The starting design was a 115-residue nanobody set against a PqqD family protein from Candidatus Competibacteraceae.

Target sequence: MIHKNSILIASNDQVSADLAPETSENMVVLSLADGIYYELKDVAARVWSLVQQPRPFQTVLDKILEEYDVDPARCENDLLALAEDLNRRGLLEITPNPASQASDFCKSQ

Starting nanobody: QVQLQESGGGLVQAGGSLRLSCAASGSISRIKARTWYRQAPGKQREWVATMKPLGLLIYASSVEGRFTLSRDNAKNTVYLQMNSLKPEDTAVYYCNLEDDDGSYWGQGTQVTVSS

Structure prediction before any mutation:
């Protein structure tokens, strides 16, 4: 389940290459878990570049809405579906409700 | 009520190229995936490639690097560019469209790669 504060980060179980370095609009990703190649174009390529560092879902959505002329509700639904799909395929890690996990870790100090 | 029509199949020699088209018409809701499958005589239907929203393209390992998906949104058409064709690519190629309302199939187009 993805919430606005869920943290998205690319998995370590892949290698990727930027096929369009000037625009970052065409990425190839090799899954190290199953050996399948993925091609990420346009919005998906931009999303992939953004999640090379940990980012909240809402931050990724806001940047896409700023950079692309798209319907916000449709974009949010498509982005949720993309993130869930990449997570099922082992390419994206999602930390749902980080505050709950962080509070357990931070008890000692 | 979505209709799909494949075209572009034919006979080609090994090493050659073909481009398949899958045109969609009818009342299409939100598209979730457009997929190519193939079936050789006496074999199970095999997944080939899938195009998903926002530009996620996924290829079977048997075709990656040789086959490329693309689209023309104005024509509601997805293309499968097939390069470096091999005799084992010989099959009937089917397209599939999945939207919010259902899953729809074309009738297929024959691809024959001769050695």
């Amino acid at each position: 389940m993805i919430h606005k504060n869920s943290i998205l980060i690319a998995s370590n179980d892949q290698v990727s290459a930027d096929l369009a370095p000037e625009t970052s609009e065409n990425m190839v990703v090799l899954s190290l878990a199953d050996g399948i190649y993925y091609e990420l174009k346009d919005v998906a390529a931009r999303v992939w570049s953004l999640v090379q560092q940990p980012r909240p879902f809402q931050t990724v959505l806001d940047k896409i809405l700023e950079e692309y002329d798209v319907d916000p509700a449709r974009c949010e639904n498509d982005l949720l579906a993309l993130a869930e799909d990449l997570n099922r395929r082992g390419l994206l890690e999602i930390t749902p409700n980080p505050a709950s996990q962080a509070s357990d870790f931070c008890k000692s100090q | 009520q979505v209709q799909l029509q494949e075209s572009g199949g034919g006979l080609v020699q090994a090493g050659g190229s073909l481009r398949l088209s899958c045109a969609a018409s009818g009342s299409i809701s939100r598209i979730k995936a457009r997929t190519w499958y193939r079936q050789a005589p006496g074999k199970q239907r095999e997944w080939v490639a899938t195009m998903k929203p926002l530009g996620l393209l996924i290829y079977a390992s048997s075709v990656e690097g040789r086959f490329t998906l693309s689209r023309d949104n104005a024509k509601n058409t997805v293309y499968l560019q097939m390069n470096s064709l091999k005799p084992e690519d010989t099959a009937v190629y089917y397209c599939n469209l999945e939207d919010d309302d259902g899953s729809y199939w074309g009738q297929g187009t024959q691809v024959t790669v001769s050695s």

However plausible, the structures and binding effects described here were computed, not measured. Numbering is sequential along each chain and follows no antibody scheme.

The nanobody sat mainly on its CDR2 loop. Its Leu54 nestled among target Val43, Asp78, Leu79 and Leu82, and its Leu56 met target Leu40, Leu82 and Leu86. Binder Leu54, Gly55 and Leu57 formed backbone hydrogen bonds with target Ala44, Lys41 and Glu39, respectively. This design served as the first lead.

The first variant combined p.Ser29Gly and p.Ile58Gln, and what it did to predicted binding was weaken it. Binder position 29 had no lasting target contact in either form, and Gln58 lay against target Tyr38 as isoleucine had. The contacts did not explain the loss.

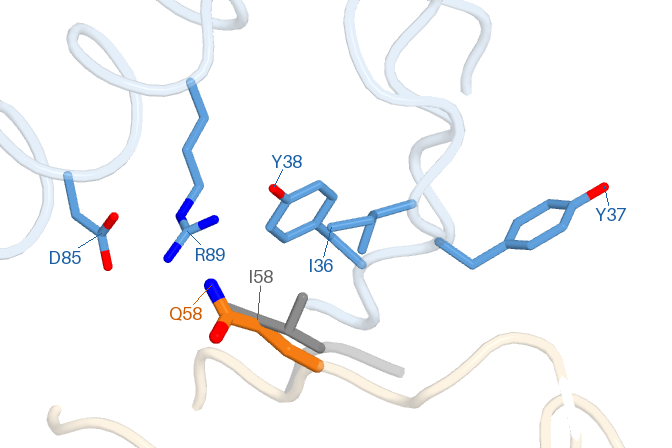
The p.Ile58Gln replacement near target Tyr38, Asp85 and Arg89, with the old side chain gray, the new one orange and target residues blue. The close-ups each come from a single predicted structure, whose polar contacts are dashed; the discussion ignores those that don't recur across predictions.

Variant p.Leu54Lys with p.Leu57His, modelled against the target, showed a large loss in affinity. The leucines had touched the patch around target Leu79 and the strand at Glu39 and Lys41, but the variant could not be placed reliably. Burying lysine's charge among nonpolar groups was a plausible cost.

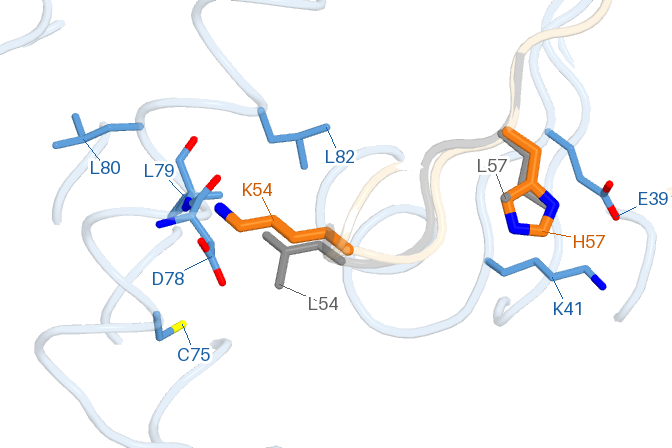
Replacements p.Leu54Lys and p.Leu57His laid onto the earlier pose, near target Glu39, Lys41 and Leu79.

The p.Gly55Ser and p.Ile58Leu replacements reduced predicted affinity. Ser55 kept the backbone bond to target Lys41 and also leaned on that residue, while Leu58 reached target Arg89 as well as Tyr38. Added contact was evidently not enough, perhaps because glycine allows backbone shapes that strain other residues.

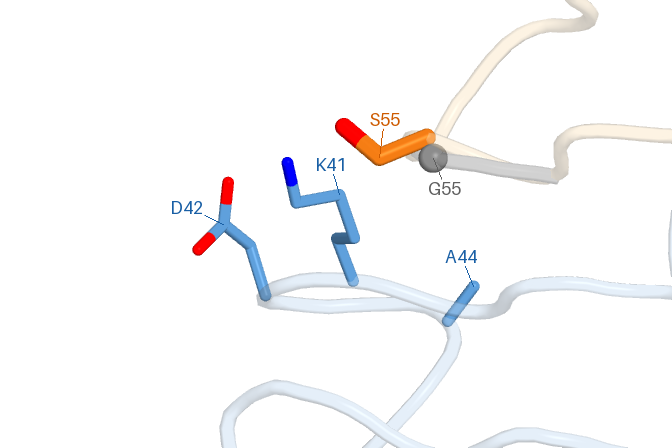
Replacement p.Gly55Ser beside target Lys41, Asp42 and Ala44.

What p.Leu54Asp and p.Ile58Ser did to computed binding was weaken it greatly. No dependable pose emerged. Aspartate would bring a negative charge to target Asp78 and its nonpolar neighbours, and serine would offer target Tyr38 less surface than isoleucine had.

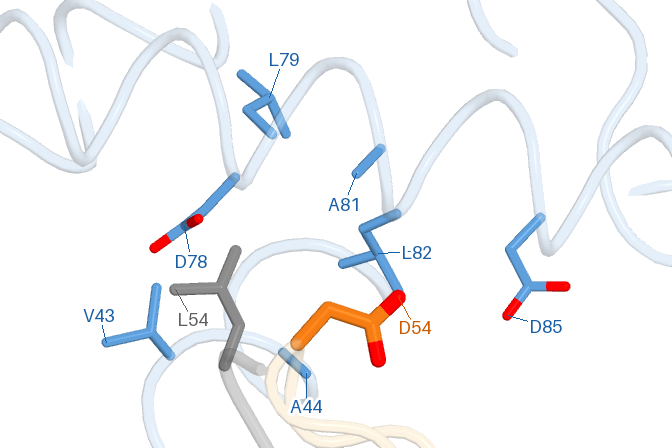
Replacement p.Leu54Asp among target Val43, Asp78, Leu79 and Leu82.

Variant p.Leu57Ile with p.Ile58Gln gave a predicted gain in affinity and became the current lead. Ile57 preserved the contacts with target Glu39 and Lys41. Gln58 stayed on target Tyr38, reached Ile36 and hydrogen-bonded to Arg89, while the backbone of binder Leu69 gained a bond to target Lys41. Since the same glutamine had appeared in a losing variant, its value seemed to depend on the accompanying replacement.

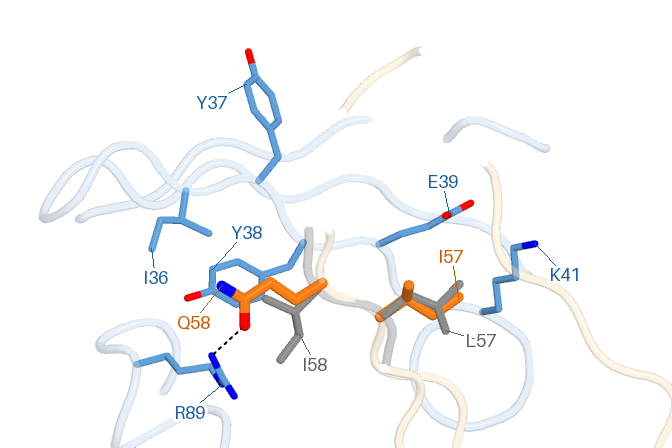
Replacements p.Leu57Ile and p.Ile58Gln along target Ile36, Tyr38, Glu39, Lys41 and Arg89.

The p.Ile57Leu and p.Gln58Arg replacements lowered expected affinity relative to the new lead. Binder position 57 kept its partners. Arg58 gave up the contact with target Ile36 and the hydrogen bond to Arg89, instead setting its own positive charge beside that arginine, a likely source of repulsion.

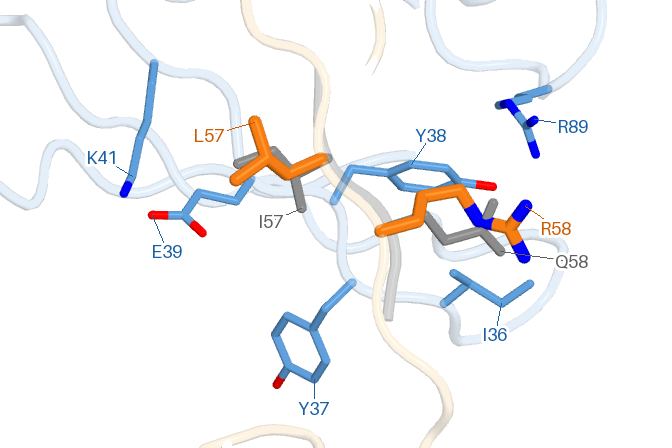
Replacements p.Ile57Leu and p.Gln58Arg near target Tyr38, Glu39 and Arg89.

What p.Lys52Glu and p.Leu56Phe did to modelled binding was strengthen it, and both entered the current lead. Phe56 retained target Tyr38, Leu40, Leu82, Asp85 and Leu86 and extended to Arg89, which lost its hydrogen bond to binder Gln58. Glu52 exchanged a salt bridge with target Asp85 for a meeting of like charges. The larger ring on a mostly nonpolar surface therefore looked the likelier benefit, although neither replacement was tested alone.

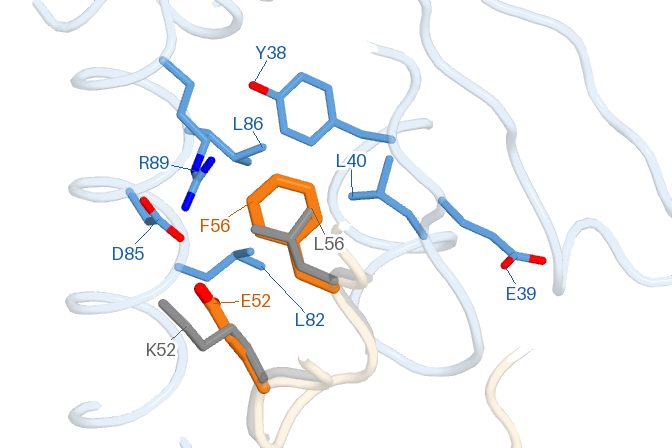
Replacements p.Lys52Glu and p.Leu56Phe facing target Leu40, Leu82, Asp85, Leu86 and Arg89.

Variant p.Pro53Trp with p.Gly55Gln produced a large computed loss in affinity. Proline had rested on target Asp78 and glycine had bonded to the Lys41 backbone. The variant found no convincing placement, possibly because this closely fitted stretch of loop could not accommodate bulkier residues.

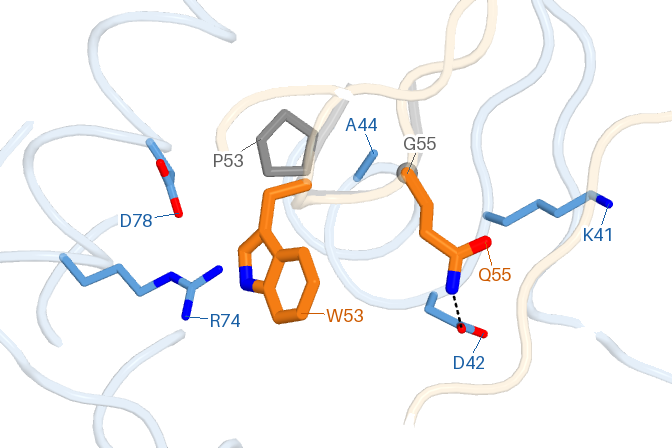
Replacements p.Pro53Trp and p.Gly55Gln near target Lys41, Arg74 and Asp78.

The p.Leu54Ser and p.Gly55Asn replacements sharply reduced predicted affinity. In the lead, these positions made backbone bonds to target Lys41, Val43 and Ala44, but the new pose was uncertain. A small polar serine would probably leave leucine's pocket underfilled.

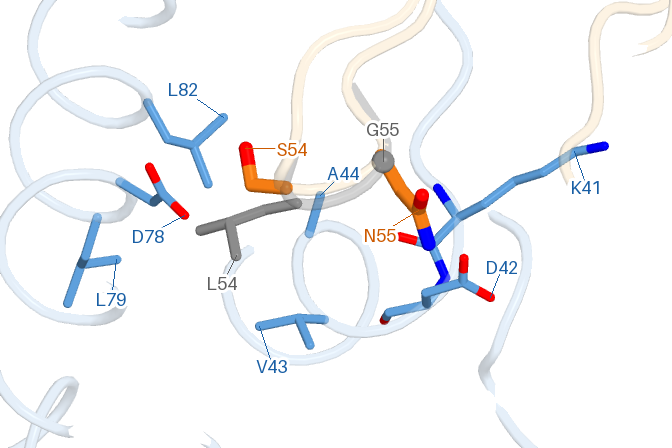
Replacements p.Leu54Ser and p.Gly55Asn superimposed on the earlier pose, near target Lys41, Val43 and Leu79.

The effect of p.Arg30Gly and p.Ile57Val on predicted binding was to strengthen it, making this variant the current lead. Gly30 removed a positive charge from beside target Arg74, which now formed a salt bridge with binder Asp100. Val57, branched like isoleucine and well suited to strands, held on to target Glu39 and Lys41. Binder Met51 also reached target Lys41, and binder Gln58 bonded to target Asp85. Relief of repulsion was a reasonable explanation, though it was not isolated.

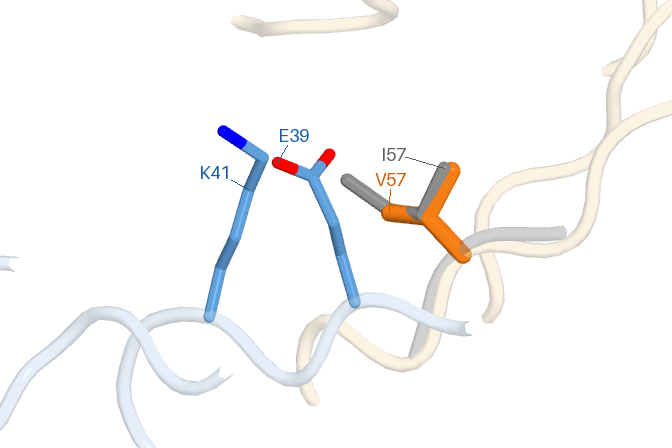
Replacement p.Ile57Val against target Glu39 and Lys41.

Variant p.Leu54Ile with p.Gly55Ile showed a steep loss in modelled affinity. Its position on the target was unresolved. Isoleucine is as nonpolar as leucine but branches nearer the backbone, so at either position it may have crowded the bonds to target Lys41, Val43 and Ala44.

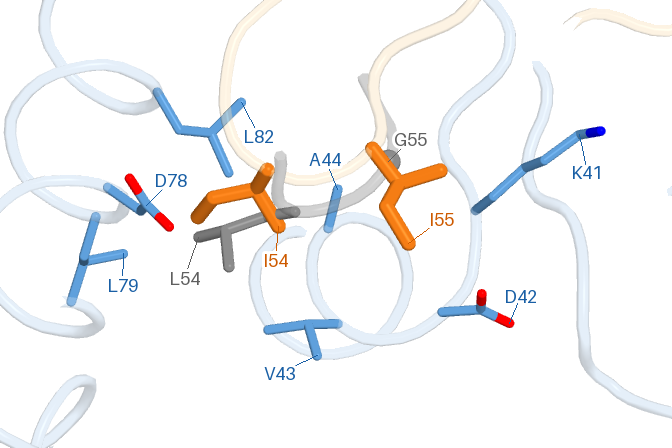
Replacements p.Leu54Ile and p.Gly55Ile near target Lys41, Val43 and Ala44.

The p.Leu54Asp and p.Asp100Ile replacements greatly lowered expected affinity. No trustworthy pose remained to inspect. The pair put a charge in place of the pocket-filling leucine and removed the acid that had paired with target Arg74, and either change could have hurt.

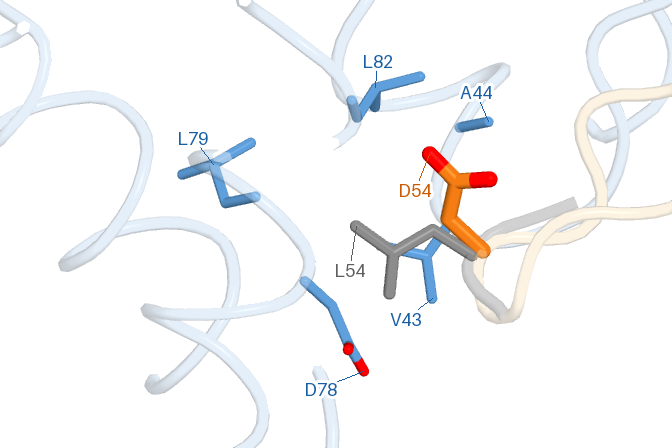
Replacement p.Leu54Asp laid onto the earlier pose, among target Val43, Asp78 and Leu82.

What p.Gly30Asp and p.Leu54Lys did to computed binding was weaken it severely. Glycine had only grazed target Arg74, and aspartate might in principle attract it. The variant had no reliable placement, however, suggesting that any such attraction could not offset lysine in a largely nonpolar pocket.

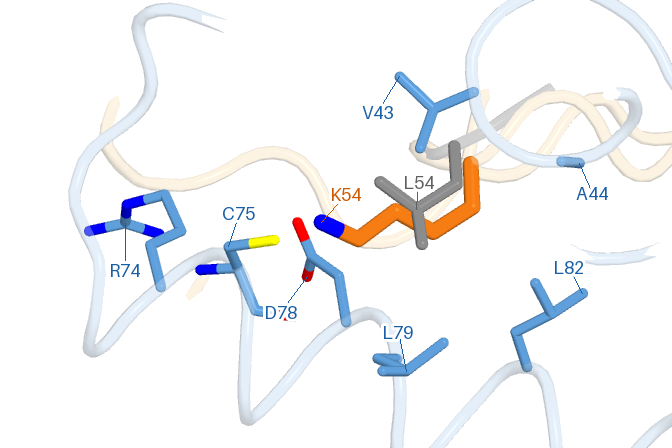
Replacement p.Leu54Lys overlaid on the earlier pose, near target Asp78, Leu79 and Leu82.

Variant p.Leu54Val with p.Gly55Asp brought a large predicted loss in affinity. Its contacts could not be assigned with confidence. Valine would reach less far toward target Leu79 and Leu82, while aspartate, despite target Lys41 nearby, would sacrifice glycine's flexibility.

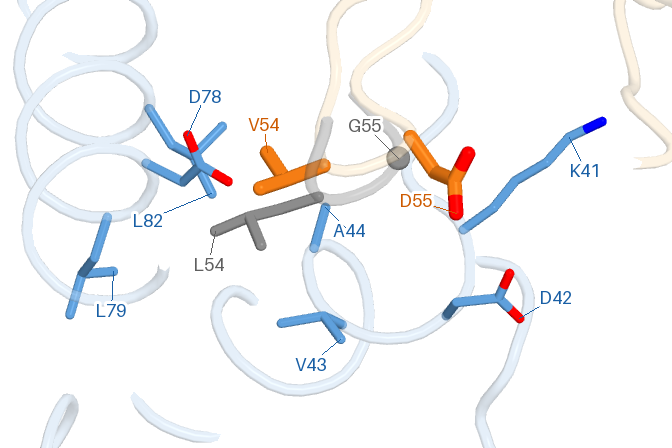
Replacements p.Leu54Val and p.Gly55Asp near target Lys41, Asp42, Leu79 and Leu82.

The p.Leu54Met and p.Val57Ser replacements strongly reduced modelled affinity. Methionine kept all of leucine's partners. Ser57 retained its backbone bond but no longer packed against target Glu39 or Lys41, and the salt bridge from binder Asp100 to target Arg74 disappeared. Thinner strand packing may have contributed, as may methionine's greater flexibility.

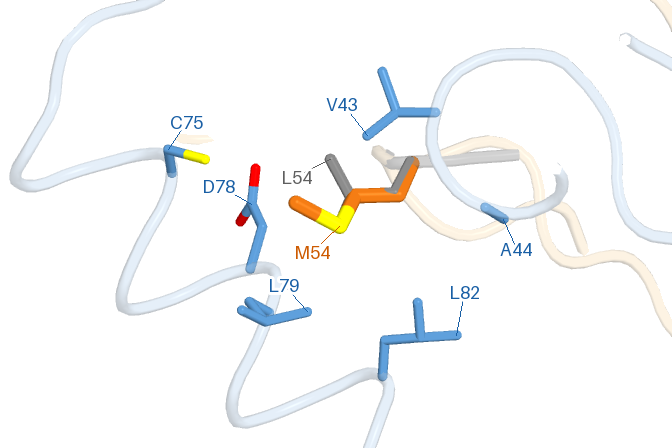
Replacement p.Leu54Met among target Val43, Asp78, Leu79 and Leu82.

The effect of p.Leu54Phe and p.Tyr59Asn on predicted binding was to weaken it greatly. Phe54 reached further, adding target Val47 and Cys75, but Asn59 lost tyrosine's hydrogen bond to target Glu39. Binder Val57 and Gln58 also lost packing on target Glu39 and Tyr38, suggesting a loosened hold on the strand.

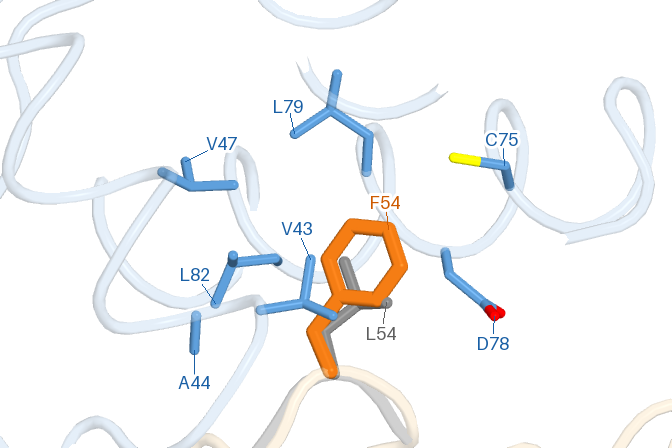
Replacement p.Leu54Phe near target Val47, Cys75 and Leu79.

Variant p.Leu54Thr with p.Asp100Gln showed a heavy loss in computed affinity. It settled into no clear pose. Threonine is shorter and more polar than the leucine that had filled the pocket, and neutral glutamine could not reproduce the salt bridge to target Arg74.

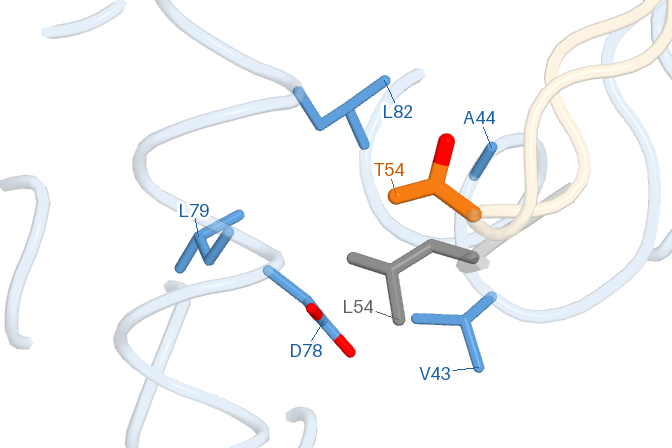
Replacement p.Leu54Thr among target Val43, Ala44, Leu79 and Leu82.

The p.Gly30Tyr and p.Pro53His replacements reduced predicted affinity. Tyr30 gained contact with target Arg74 and a hydrogen bond to Asp78, but His53 scarcely reached Asp78, where proline had rested. Binder Leu54 lost target Leu79, and binder Gln58 lost its bond to target Asp85, so the new contacts may have come with a less well seated CDR2.

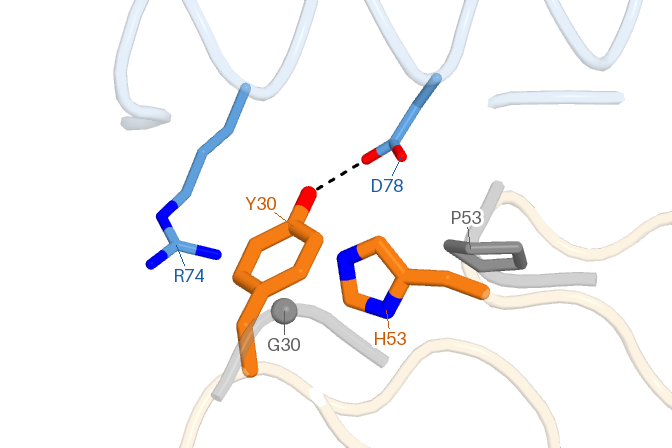
Replacements p.Gly30Tyr and p.Pro53His beside target Arg74 and Asp78.

What p.Leu54Phe and p.Gln58Arg did to modelled binding was weaken it by a wide margin. Phe54 added target Cys75, and Arg58 formed a salt bridge with target Asp85 but sat near the positive Arg89. As in the earlier Phe54 variant, binder Met51 and Val57 lost packing on target Lys41 and Glu39, hinting that the ring displaced the loop.

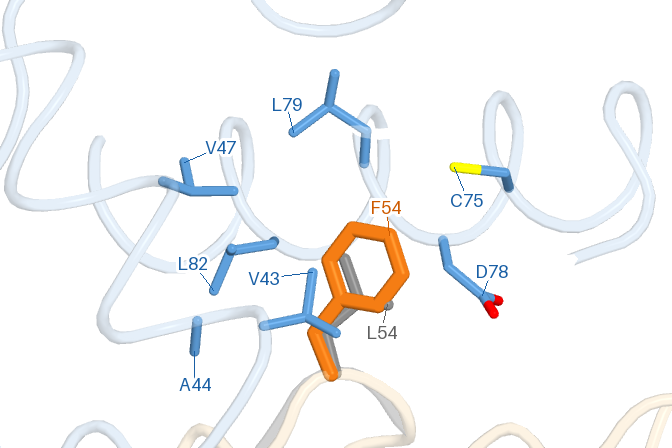
Replacement p.Leu54Phe among target Val43, Cys75, Leu79 and Leu82.

The best design overall was the lead formed by p.Arg30Gly and p.Ile57Val. Relative to the start it carried p.Arg30Gly, p.Lys52Glu, p.Leu56Phe, p.Leu57Val and p.Ile58Gln, and it was predicted to bind far better, with a confidently modelled interface.

Final nanobody: QVQLQESGGGLVQAGGSLRLSCAASGSISGIKARTWYRQAPGKQREWVATMEPLGFVQYASSVEGRFTLSRDNAKNTVYLQMNSLKPEDTAVYYCNLEDDDGSYWGQGTQVTVSS

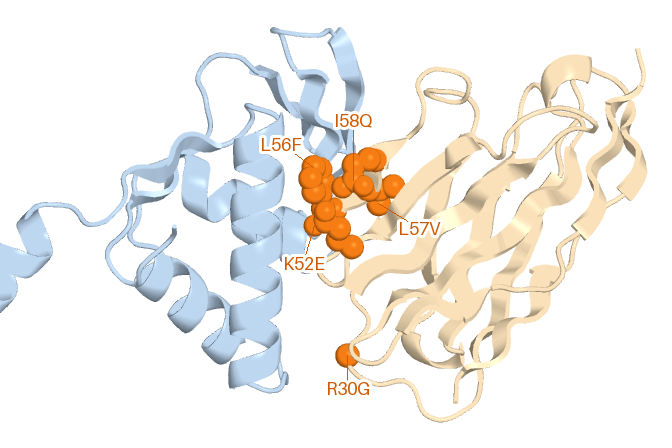
The final complex, with the target pale blue, the binder pale orange and side chains that differ from the start as orange spheres.

For this target, the predictions favored a CDR2 that paired its backbone with target Glu39, Lys41, Val43 and Ala44 while setting nonpolar side chains against the neighbouring helix. They favored keeping binder Pro53, Leu54 and Gly55. Every variant that altered these lost ground, heavily so whenever Leu54 changed, although each carried a second replacement. Further along the binder, the preferred combination was an aromatic Phe56, a branched nonpolar valine or isoleucine at 57, a neutral polar Gln58 near target Asp85 and Arg89, and Tyr59 bonded to target Glu39. Around target Arg74, it was a small uncharged residue at binder position 30 and an acid at 100. The predictions argued against charged, polar or differently shaped residues at 54, any side chain at 55, arginine at 30 or 58, and extra contacts gained at the expense of the loop's fit along the strand.